The surface this antibody Fv covers is mostly helical, with a nonpolar patch of isoleucine, valine and tyrosine bordered by charged side chains and short loops. It belongs to an HTH luxR-type domain-containing protein from Actinomycetes.

Target: MTYSVVGETLKMLSRGLTNAEIAEAMFVSEHTVKTHVSNVLSKLGLRDRIHAVIAAYETGLAVPGEN

Starting design: VH: EVQLVESGGGLVQPGGSLRLSCAASGFTFSTYSMHWVRQAPGKGLEWVASIRPSYGEIYYADSVKGRFTISADTSKNTAYLQMNSLRAEDTAVYYCAREDQTEPYDDNYYFDYWGQGTLVTVSS VL: DIQMTQSPSSLSASVGDRVTITCRASQSIVYAVAWYQQKPGKAPKLLIYSASRLQSGVPSRFSGSRSGTDFTLTISSLQPEDFATYYCQQFNMLFYVVTFGQGTKVEIK

A model of the two together, with the target as the first chain:
Amino acid sequence: MTYSVVGETLKMLSRGLTNAEIAEAMFVSEHTVKTHVSNVLSKLGLRDRIHAVIAAYETGLAVPGEN
Amino acid sequence: EVQLVESGGGLVQPGGSLRLSCAASGFTFSTYSMHWVRQAPGKGLEWVASIRPSYGEIYYADSVKGRFTISADTSKNTAYLQMNSLRAEDTAVYYCAREDQTEPYDDNYYFDYWGQGTLVTVSS
Amino acid sequence: DIQMTQSPSSLSASVGDRVTITCRASQSIVYAVAWYQQKPGKAPKLLIYSASRLQSGVPSRFSGSRSGTDFTLTISSLQPEDFATYYCQQFNMLFYVVTFGQGTKVEIK
């Protein structure tokens, strides 16, 4: 898993996309999206999807109102 | 055979208290978030409170914050809503509902099963 | 304040009609939109989850879609048993707030 995949996955989570919507946008299976989300959680030490979204906004990776 | 059975509703005076129970069976209770949602007569659905599994993250709607307390007892597979300082506007059918939190990477923020509801009437 | 603006509030339609109900989120941060059906005296029943996923046991005439902050429930060919009130529901991740739309009452002509 490269850092660019981690960042891209985190940005999509912050846009409020579902796993199915992320899979469509990244041209991968939903199973692969679940793996990407799991890796984001593991690498960032986050408990779940909710906390990943919060982290994206707190770090400035995502900005309210842009999407 | 998932079941959620609410109980504890009834008639109470303004300023009074009630404790609602939601007895769960047919699933692994500790991997689900439990929610209370109410519906005043003739009105829409209003979320009240949530308790996330295992670590006790608890959230309240602003309308009940400071008056209601959600809790759970995993040894009894039961969620509770302690309602204090009740007001006429708290009159509603109270539903419990579950949300699957087994996998932290899932986008499971929907209520896949609801109980039958229990009526709370706050009246003088 | 986080709101789901649901429209219309009510509608009348004939059996066989295509029915569309819309919810608009008041903020750009909305995910995991669900749709519920509620018949009088009954608990709500999940129809659609994750904006577009059909719940098991729900007829295929029901579908959901998303465009930005606009979410749509469609009934492709209305049946007599579809007389009910429909609610959208969203979850805001930043504030942990669950919000329902005000409901759409569907009446069969």

All structures and outcomes here are computed, and none is measured. Numbering runs sequentially along each chain, without an antibody numbering scheme. Binder residues are labelled heavy or light, and the rest belong to the target. Each mutant is compared with the parent, the best design so far.

## Mutant 1

In heavy E57H + light V30L, the original heavy Glu57 forms a salt bridge with Arg47 and a hydrogen bond to His51, while light Val30 grazes Arg15 and Gly16. According to the structural model, the pair decreases binding. No reliable pose emerges, but losing the charge opposite Arg47 is a plausible cause.

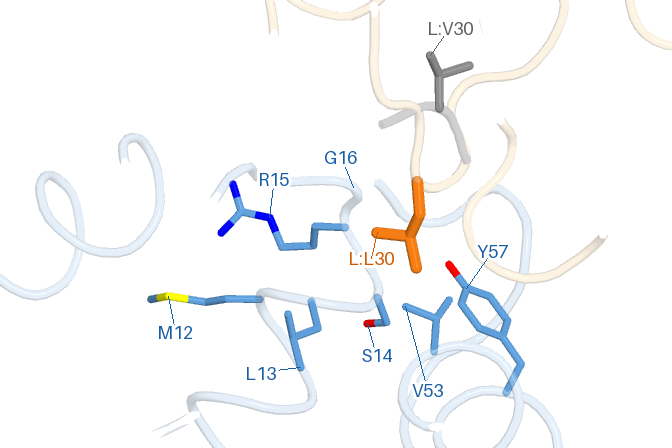
Light V30L, overlaid on the parent's pose near Arg15 and Gly16, with the old side chain gray, the new one orange and target residues blue. Each close-up shows one of several predicted models, with close polar atoms joined by dashes; the discussion ignores those that don't recur across predictions.

## Mutant 2

Light L94I + Y96N alters two CDR-L3 residues: Leu94 rests on the target's Ile54 and Tyr57, and Tyr96 on its Ile50. The mutant is predicted to be a compromised binder. Its placement is uncertain, though a small, polar asparagine would probably cover Ile50 poorly.

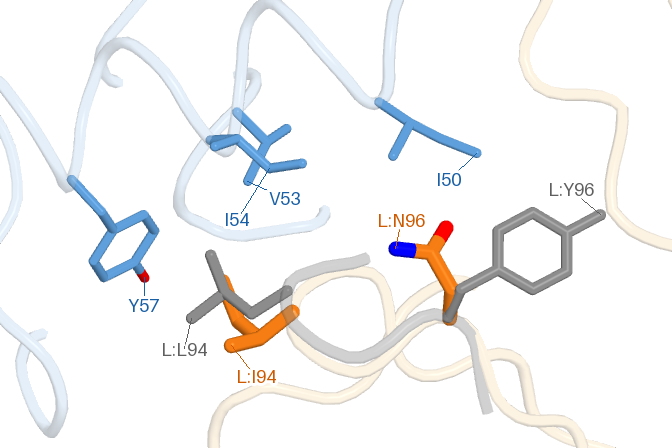
Light L94I + Y96N beside Ile50, Ile54 and Tyr57.

## Mutant 3

Heavy Y109R + light M93I replaces a tyrosine lying against Arg49 and Ile50 and a methionine touching Ile50 and Val53. The computed change in binding is a decrease. The model cannot place this mutant with confidence; an arginine near Arg49 may suffer repulsion, and branched isoleucine may fit differently from methionine.

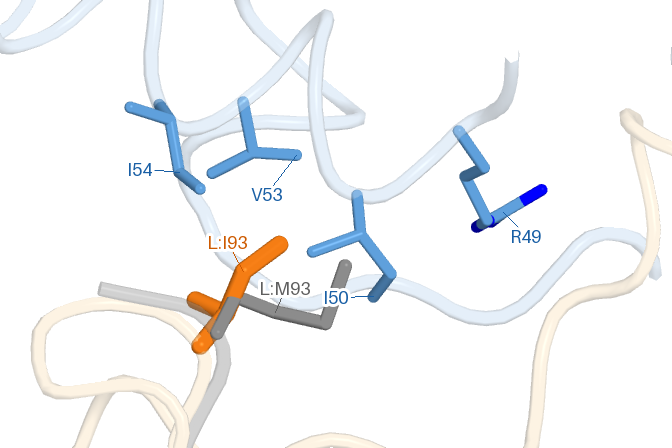
Light M93I beside Ile50 and Val53.

## Mutant 4

Heavy Y109D + light M93Q changes the same two neighbours of Ile50. The complex is predicted to be far less tight than the parent's. No dependable pose results. Carboxylates and amides are costly to bury against hydrocarbon, which may outweigh any attraction to Arg49.

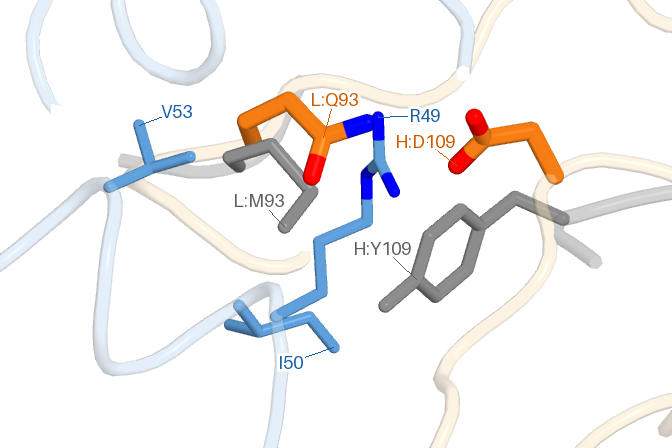
Heavy Y109D + light M93Q, overlaid on the parent's pose near Arg49, Ile50 and Val53.

## Mutant 5

Heavy Y55W + Y109F exchanges two tyrosines, the first without a lasting target contact and the second against Arg49 and Ile50. After these substitutions, the binder shows a predicted gain in affinity and becomes the parent. Heavy Trp55 lies against Arg47, and heavy Phe109 keeps the Ile50 contact. An indole suits an arginine's flat face, and phenylalanine suits a nonpolar neighbour, so either could contribute.

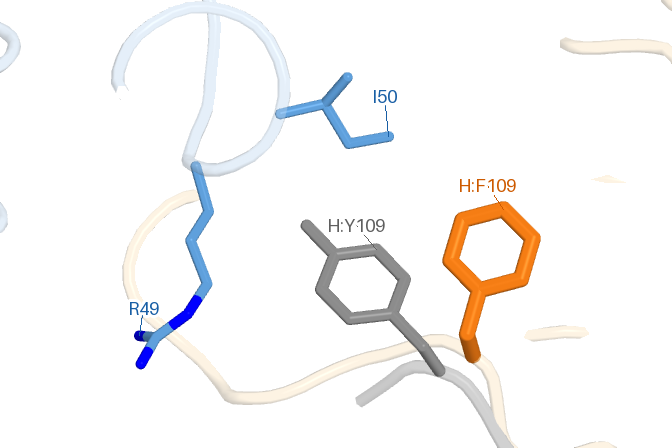
Heavy Y109F beside Arg49 and Ile50.

## Mutant 6

Heavy D107N + light M93F replaces an aspartate that touches Thr18 and hydrogen-bonds to the Asn19 backbone, and the methionine now contacting Arg49, Ile50 and Val53. Given this pair, the model expects greatly diminished binding. The pose is unresolved. Asparagine may accept the hydrogen bond less well, or the rigid ring may crowd the patch.

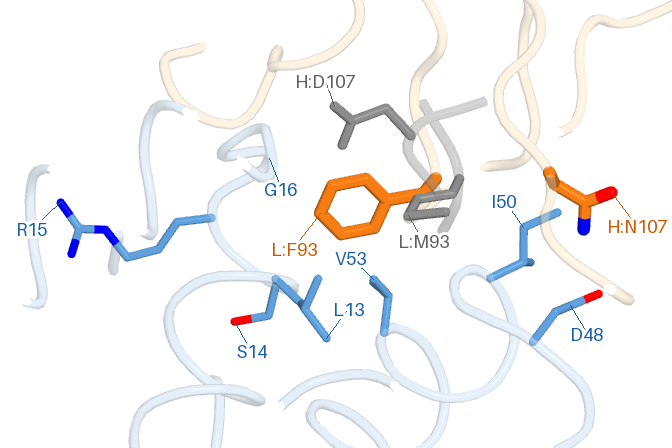
Heavy D107N + light M93F, overlaid on the parent's pose near Gly16, Ile50 and Val53.

## Mutant 7

In heavy Q101R + heavy D106I + light S28A, the outgoing glutamine brushes Asp48, the aspartate pairs with Lys34, and the serine hydrogen-bonds to Asn67. According to the model, binding falls sharply. There is no trustworthy pose, but isoleucine and alanine cannot supply those two polar interactions, which may explain the loss.

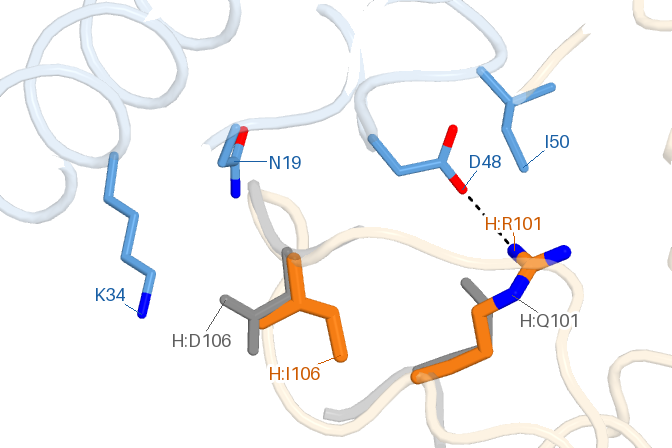
Heavy Q101R + D106I near Lys34 and Asp48.

## Mutant 8

Heavy W55Y + heavy Y105W + light M93Q removes the tryptophan on Arg47 and the methionine on Arg49, Ile50 and Val53. It also replaces heavy Tyr105, which covers Lys34, Val37 and Ser38 and makes backbone hydrogen bonds with Asn19 and Arg49. The mutant behaves as a weaker binder in the prediction.

Heavy Tyr55 still touches Arg47, and heavy Trp105 keeps the packing without the hydrogen bonds. Light Gln93 reaches only Val53, and heavy Phe109 also leaves Ile50. Uncovering Ile50 is one likely cost.

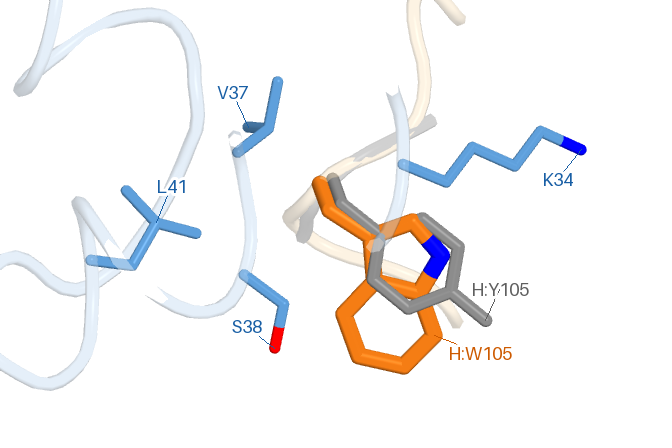
Heavy Y105W beside Lys34, Val37 and Ser38.

## Mutant 9

Light S50R + L94E replaces a serine against Thr18 and a leucine against Tyr57. The predicted change in binding is a large decrease. With no settled pose, the cause is conjectural: arginine may be too bulky, or glutamate too polar for the edge of the patch.

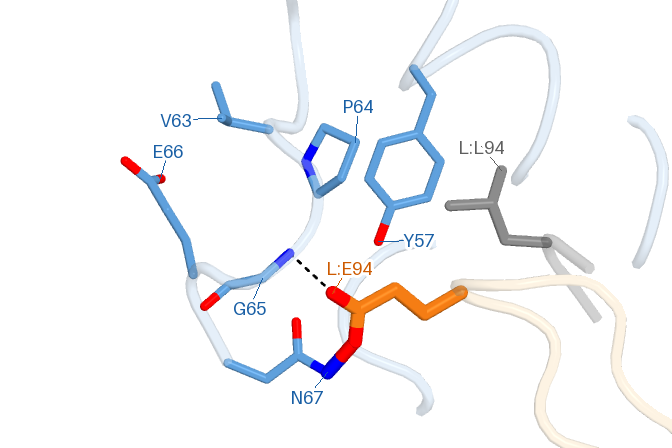
Light L94E near Tyr57 and Pro64.

## Mutant 10

Heavy S33A + Y105W combines a site lacking steady target contact with the tyrosine over Lys34, Val37 and Ser38. The modelled complex is about as tight as the parent's, which is retained. Heavy Ala33 stays off the target, while heavy Trp105 preserves the packing and both backbone hydrogen bonds. Either ring seems acceptable here.

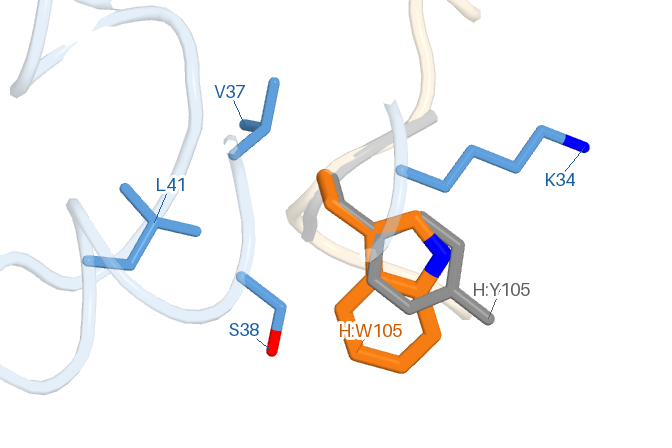
Heavy Y105W with Lys34, Val37, Ser38 and Leu41.

## Mutant 11

Heavy R52H + E57S alters the salt-bridge partners of Asp48 and Arg47 respectively, the glutamate also bonding to His51. After these substitutions, the computed loss in affinity is large. No convincing pose is found, probably because two shorter, largely neutral residues cannot match the target's adjacent opposite charges.

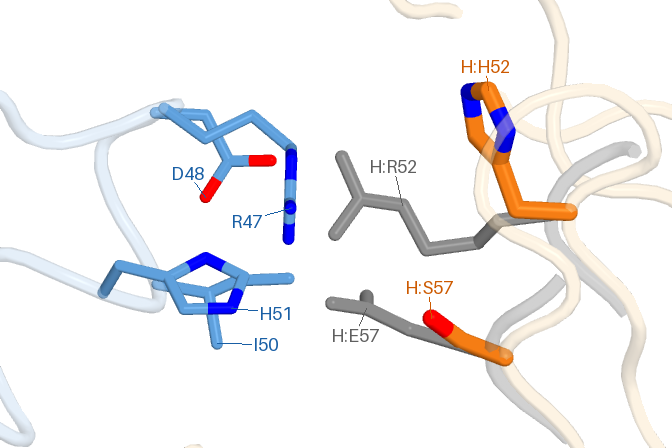
Heavy R52H + E57S, overlaid on the parent's pose near Arg47, Asp48 and His51.

## Mutant 12

Heavy E99W + Y105W replaces a glutamate with no persistent target contact and, again, the tyrosine over Lys34, Val37 and Ser38. Given this pair, the model expects improved binding, and the mutant becomes the parent.

Heavy Trp105 keeps the tyrosine's contacts, and heavy Trp99 makes no steady ones. Heavy Trp55 gains Asp48, while heavy Pro104 loses Leu41 and light Arg66 loses its hydrogen bond to Gly16. These shifts do not explain the gain. Mutant 10 hints at an indirect effect of Trp99, but that substitution is never tested alone.

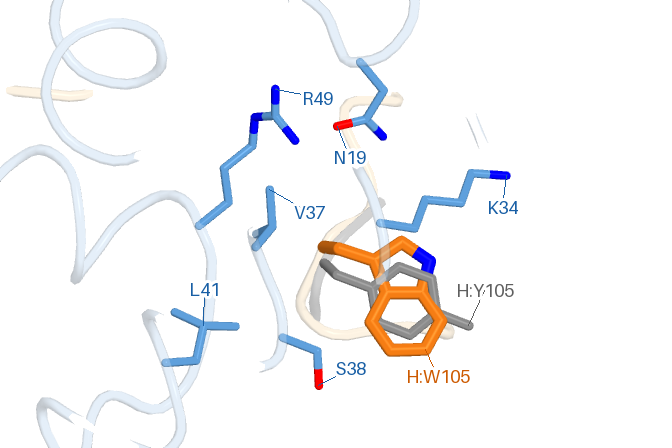
Heavy Y105W among Asn19, Lys34, Val37, Ser38 and Arg49.

## Mutant 13

Heavy W55T + light I29D replaces the ring on Arg47 and Asp48 and an isoleucine against Tyr57. According to the model, binding is essentially unaffected, and the parent stays. Heavy Thr55 retains only Arg47. Light Asp29 touches Tyr57 and Pro64 and hydrogen-bonds to the Gly65 backbone. A loss and a gain may cancel, or both sites may be tolerant.

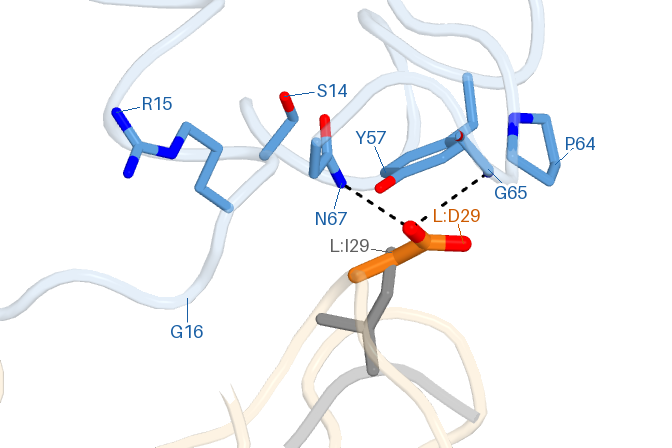
Light I29D beside Tyr57, Pro64 and Gly65.

## Mutant 14

Heavy E57L + light I29S + light L94I changes the glutamate bound to Arg47 and His51, the isoleucine on Tyr57, and the leucine on Ile54 and Tyr57. The mutant is predicted to be a severely compromised binder. Heavy Leu57 only skims His51, light Ser29 scarcely reaches Tyr57 and Gly65, and light Ile94 trades Ile54 for Val53. The lost salt bridge and thinner packing probably both count.

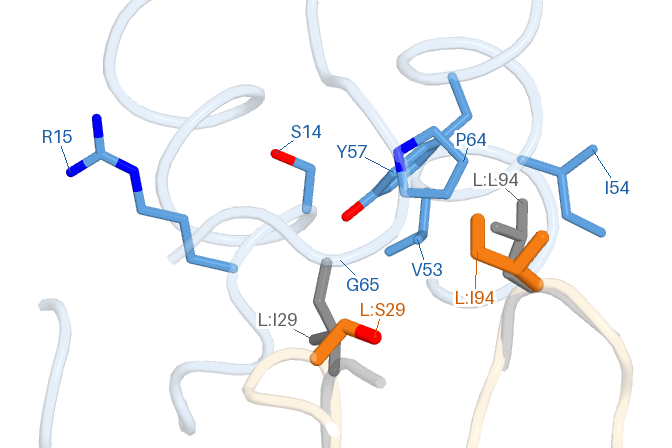
Light I29S + L94I near Val53, Ile54, Tyr57 and Gly65.

## Mutant 15

Of the residues replaced in heavy T31D + light M93P + light V98I, only the methionine steadily touches the target, at Arg49, Ile50 and Val53. The computed change in binding is an increase, and all three substitutions pass into the parent.

Light Pro93 contacts Ile50 and Val53, while the other two remain off the target. Heavy Pro104 regains Leu41, and heavy Asp106 recovers its salt bridge with Lys34. Proline may stiffen CDR-L3 while keeping it nonpolar, although no substitution can be credited separately.

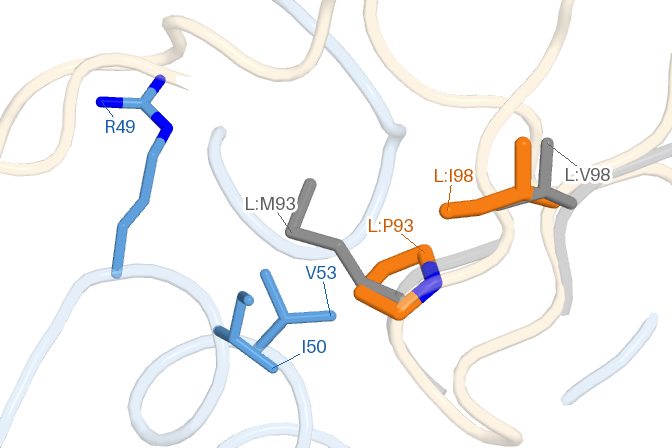
Light M93P + V98I near Arg49, Ile50 and Val53.

## Mutant 16

Heavy E57D + D106W shortens the partner of Arg47 and His51 and replaces the partner of Lys34. The complex is predicted to be much less tight than the parent's. Heavy Asp57 keeps Arg47 but loses His51. Heavy Trp106 forfeits the salt bridge and merely brushes Arg49, and neighbouring Trp105 loses Asn19 and Ser38. Both reach and charge appear to matter.

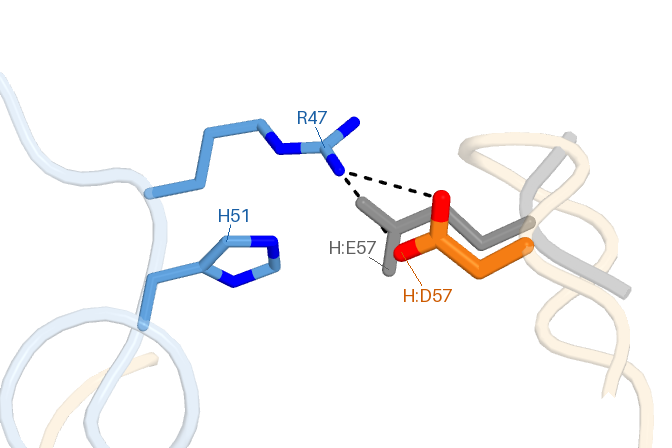
Heavy E57D beside Arg47 and His51.

## What the target asks of a binder

The best design is mutant 15, carrying heavy T31D + Y55W + E99W + Y105W + Y109F and light M93P + V98I. It is predicted to bind far better than the starting design, with moderate confidence in the modelled interface.

Final design: VH: EVQLVESGGGLVQPGGSLRLSCAASGFTFSDYSMHWVRQAPGKGLEWVASIRPSWGEIYYADSVKGRFTISADTSKNTAYLQMNSLRAEDTAVYYCARWDQTEPWDDNFYFDYWGQGTLVTVSS VL: DIQMTQSPSSLSASVGDRVTITCRASQSIVYAVAWYQQKPGKAPKLLIYSASRLQSGVPSRFSGSRSGTDFTLTISSLQPEDFATYYCQQFNPLFYVITFGQGTKVEIK

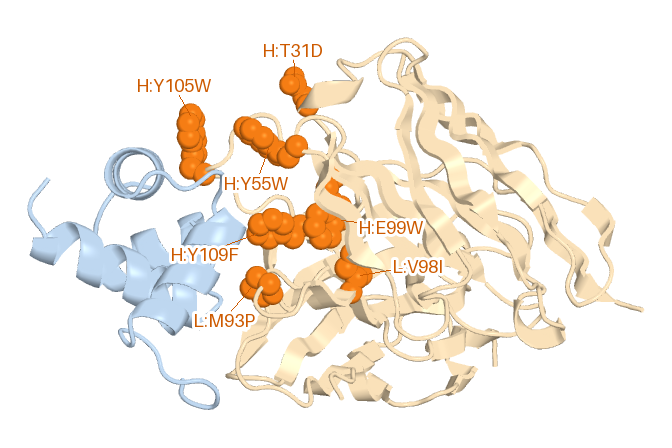
The final complex, with the target pale blue, the binder pale orange and side chains that differ from the start as orange spheres.

The predictions favor nonpolar cover for Ile50, Val53, Ile54 and Tyr57, supplied by heavy Phe109 and light Phe91, Pro93, Leu94 and Tyr96. A tyrosine or tryptophan at heavy 105 suits the helix bearing Lys34, Val37 and Ser38, while heavy Pro104 and Asp107 hydrogen-bond to the backbone of Arg49 and Asn19 respectively.

Around this core, they favor matched charges: heavy Arg52 for Asp48, heavy Glu57 for Arg47 and His51, and heavy Asp106 for Lys34. Light Arg53 and Arg66 also pair with Glu30 and Glu21, though neither is varied. Heavy 55 and light 29 appear more forgiving.

The predictions disfavor removing the heavy-chain salt bridges, shortening heavy Glu57, and placing charged or small polar side chains against Ile50. Nonpolar character alone is no guarantee, since mutants with isoleucine or phenylalanine at light 93 also fare worse. Because every substitution comes with others, these preferences remain inferences.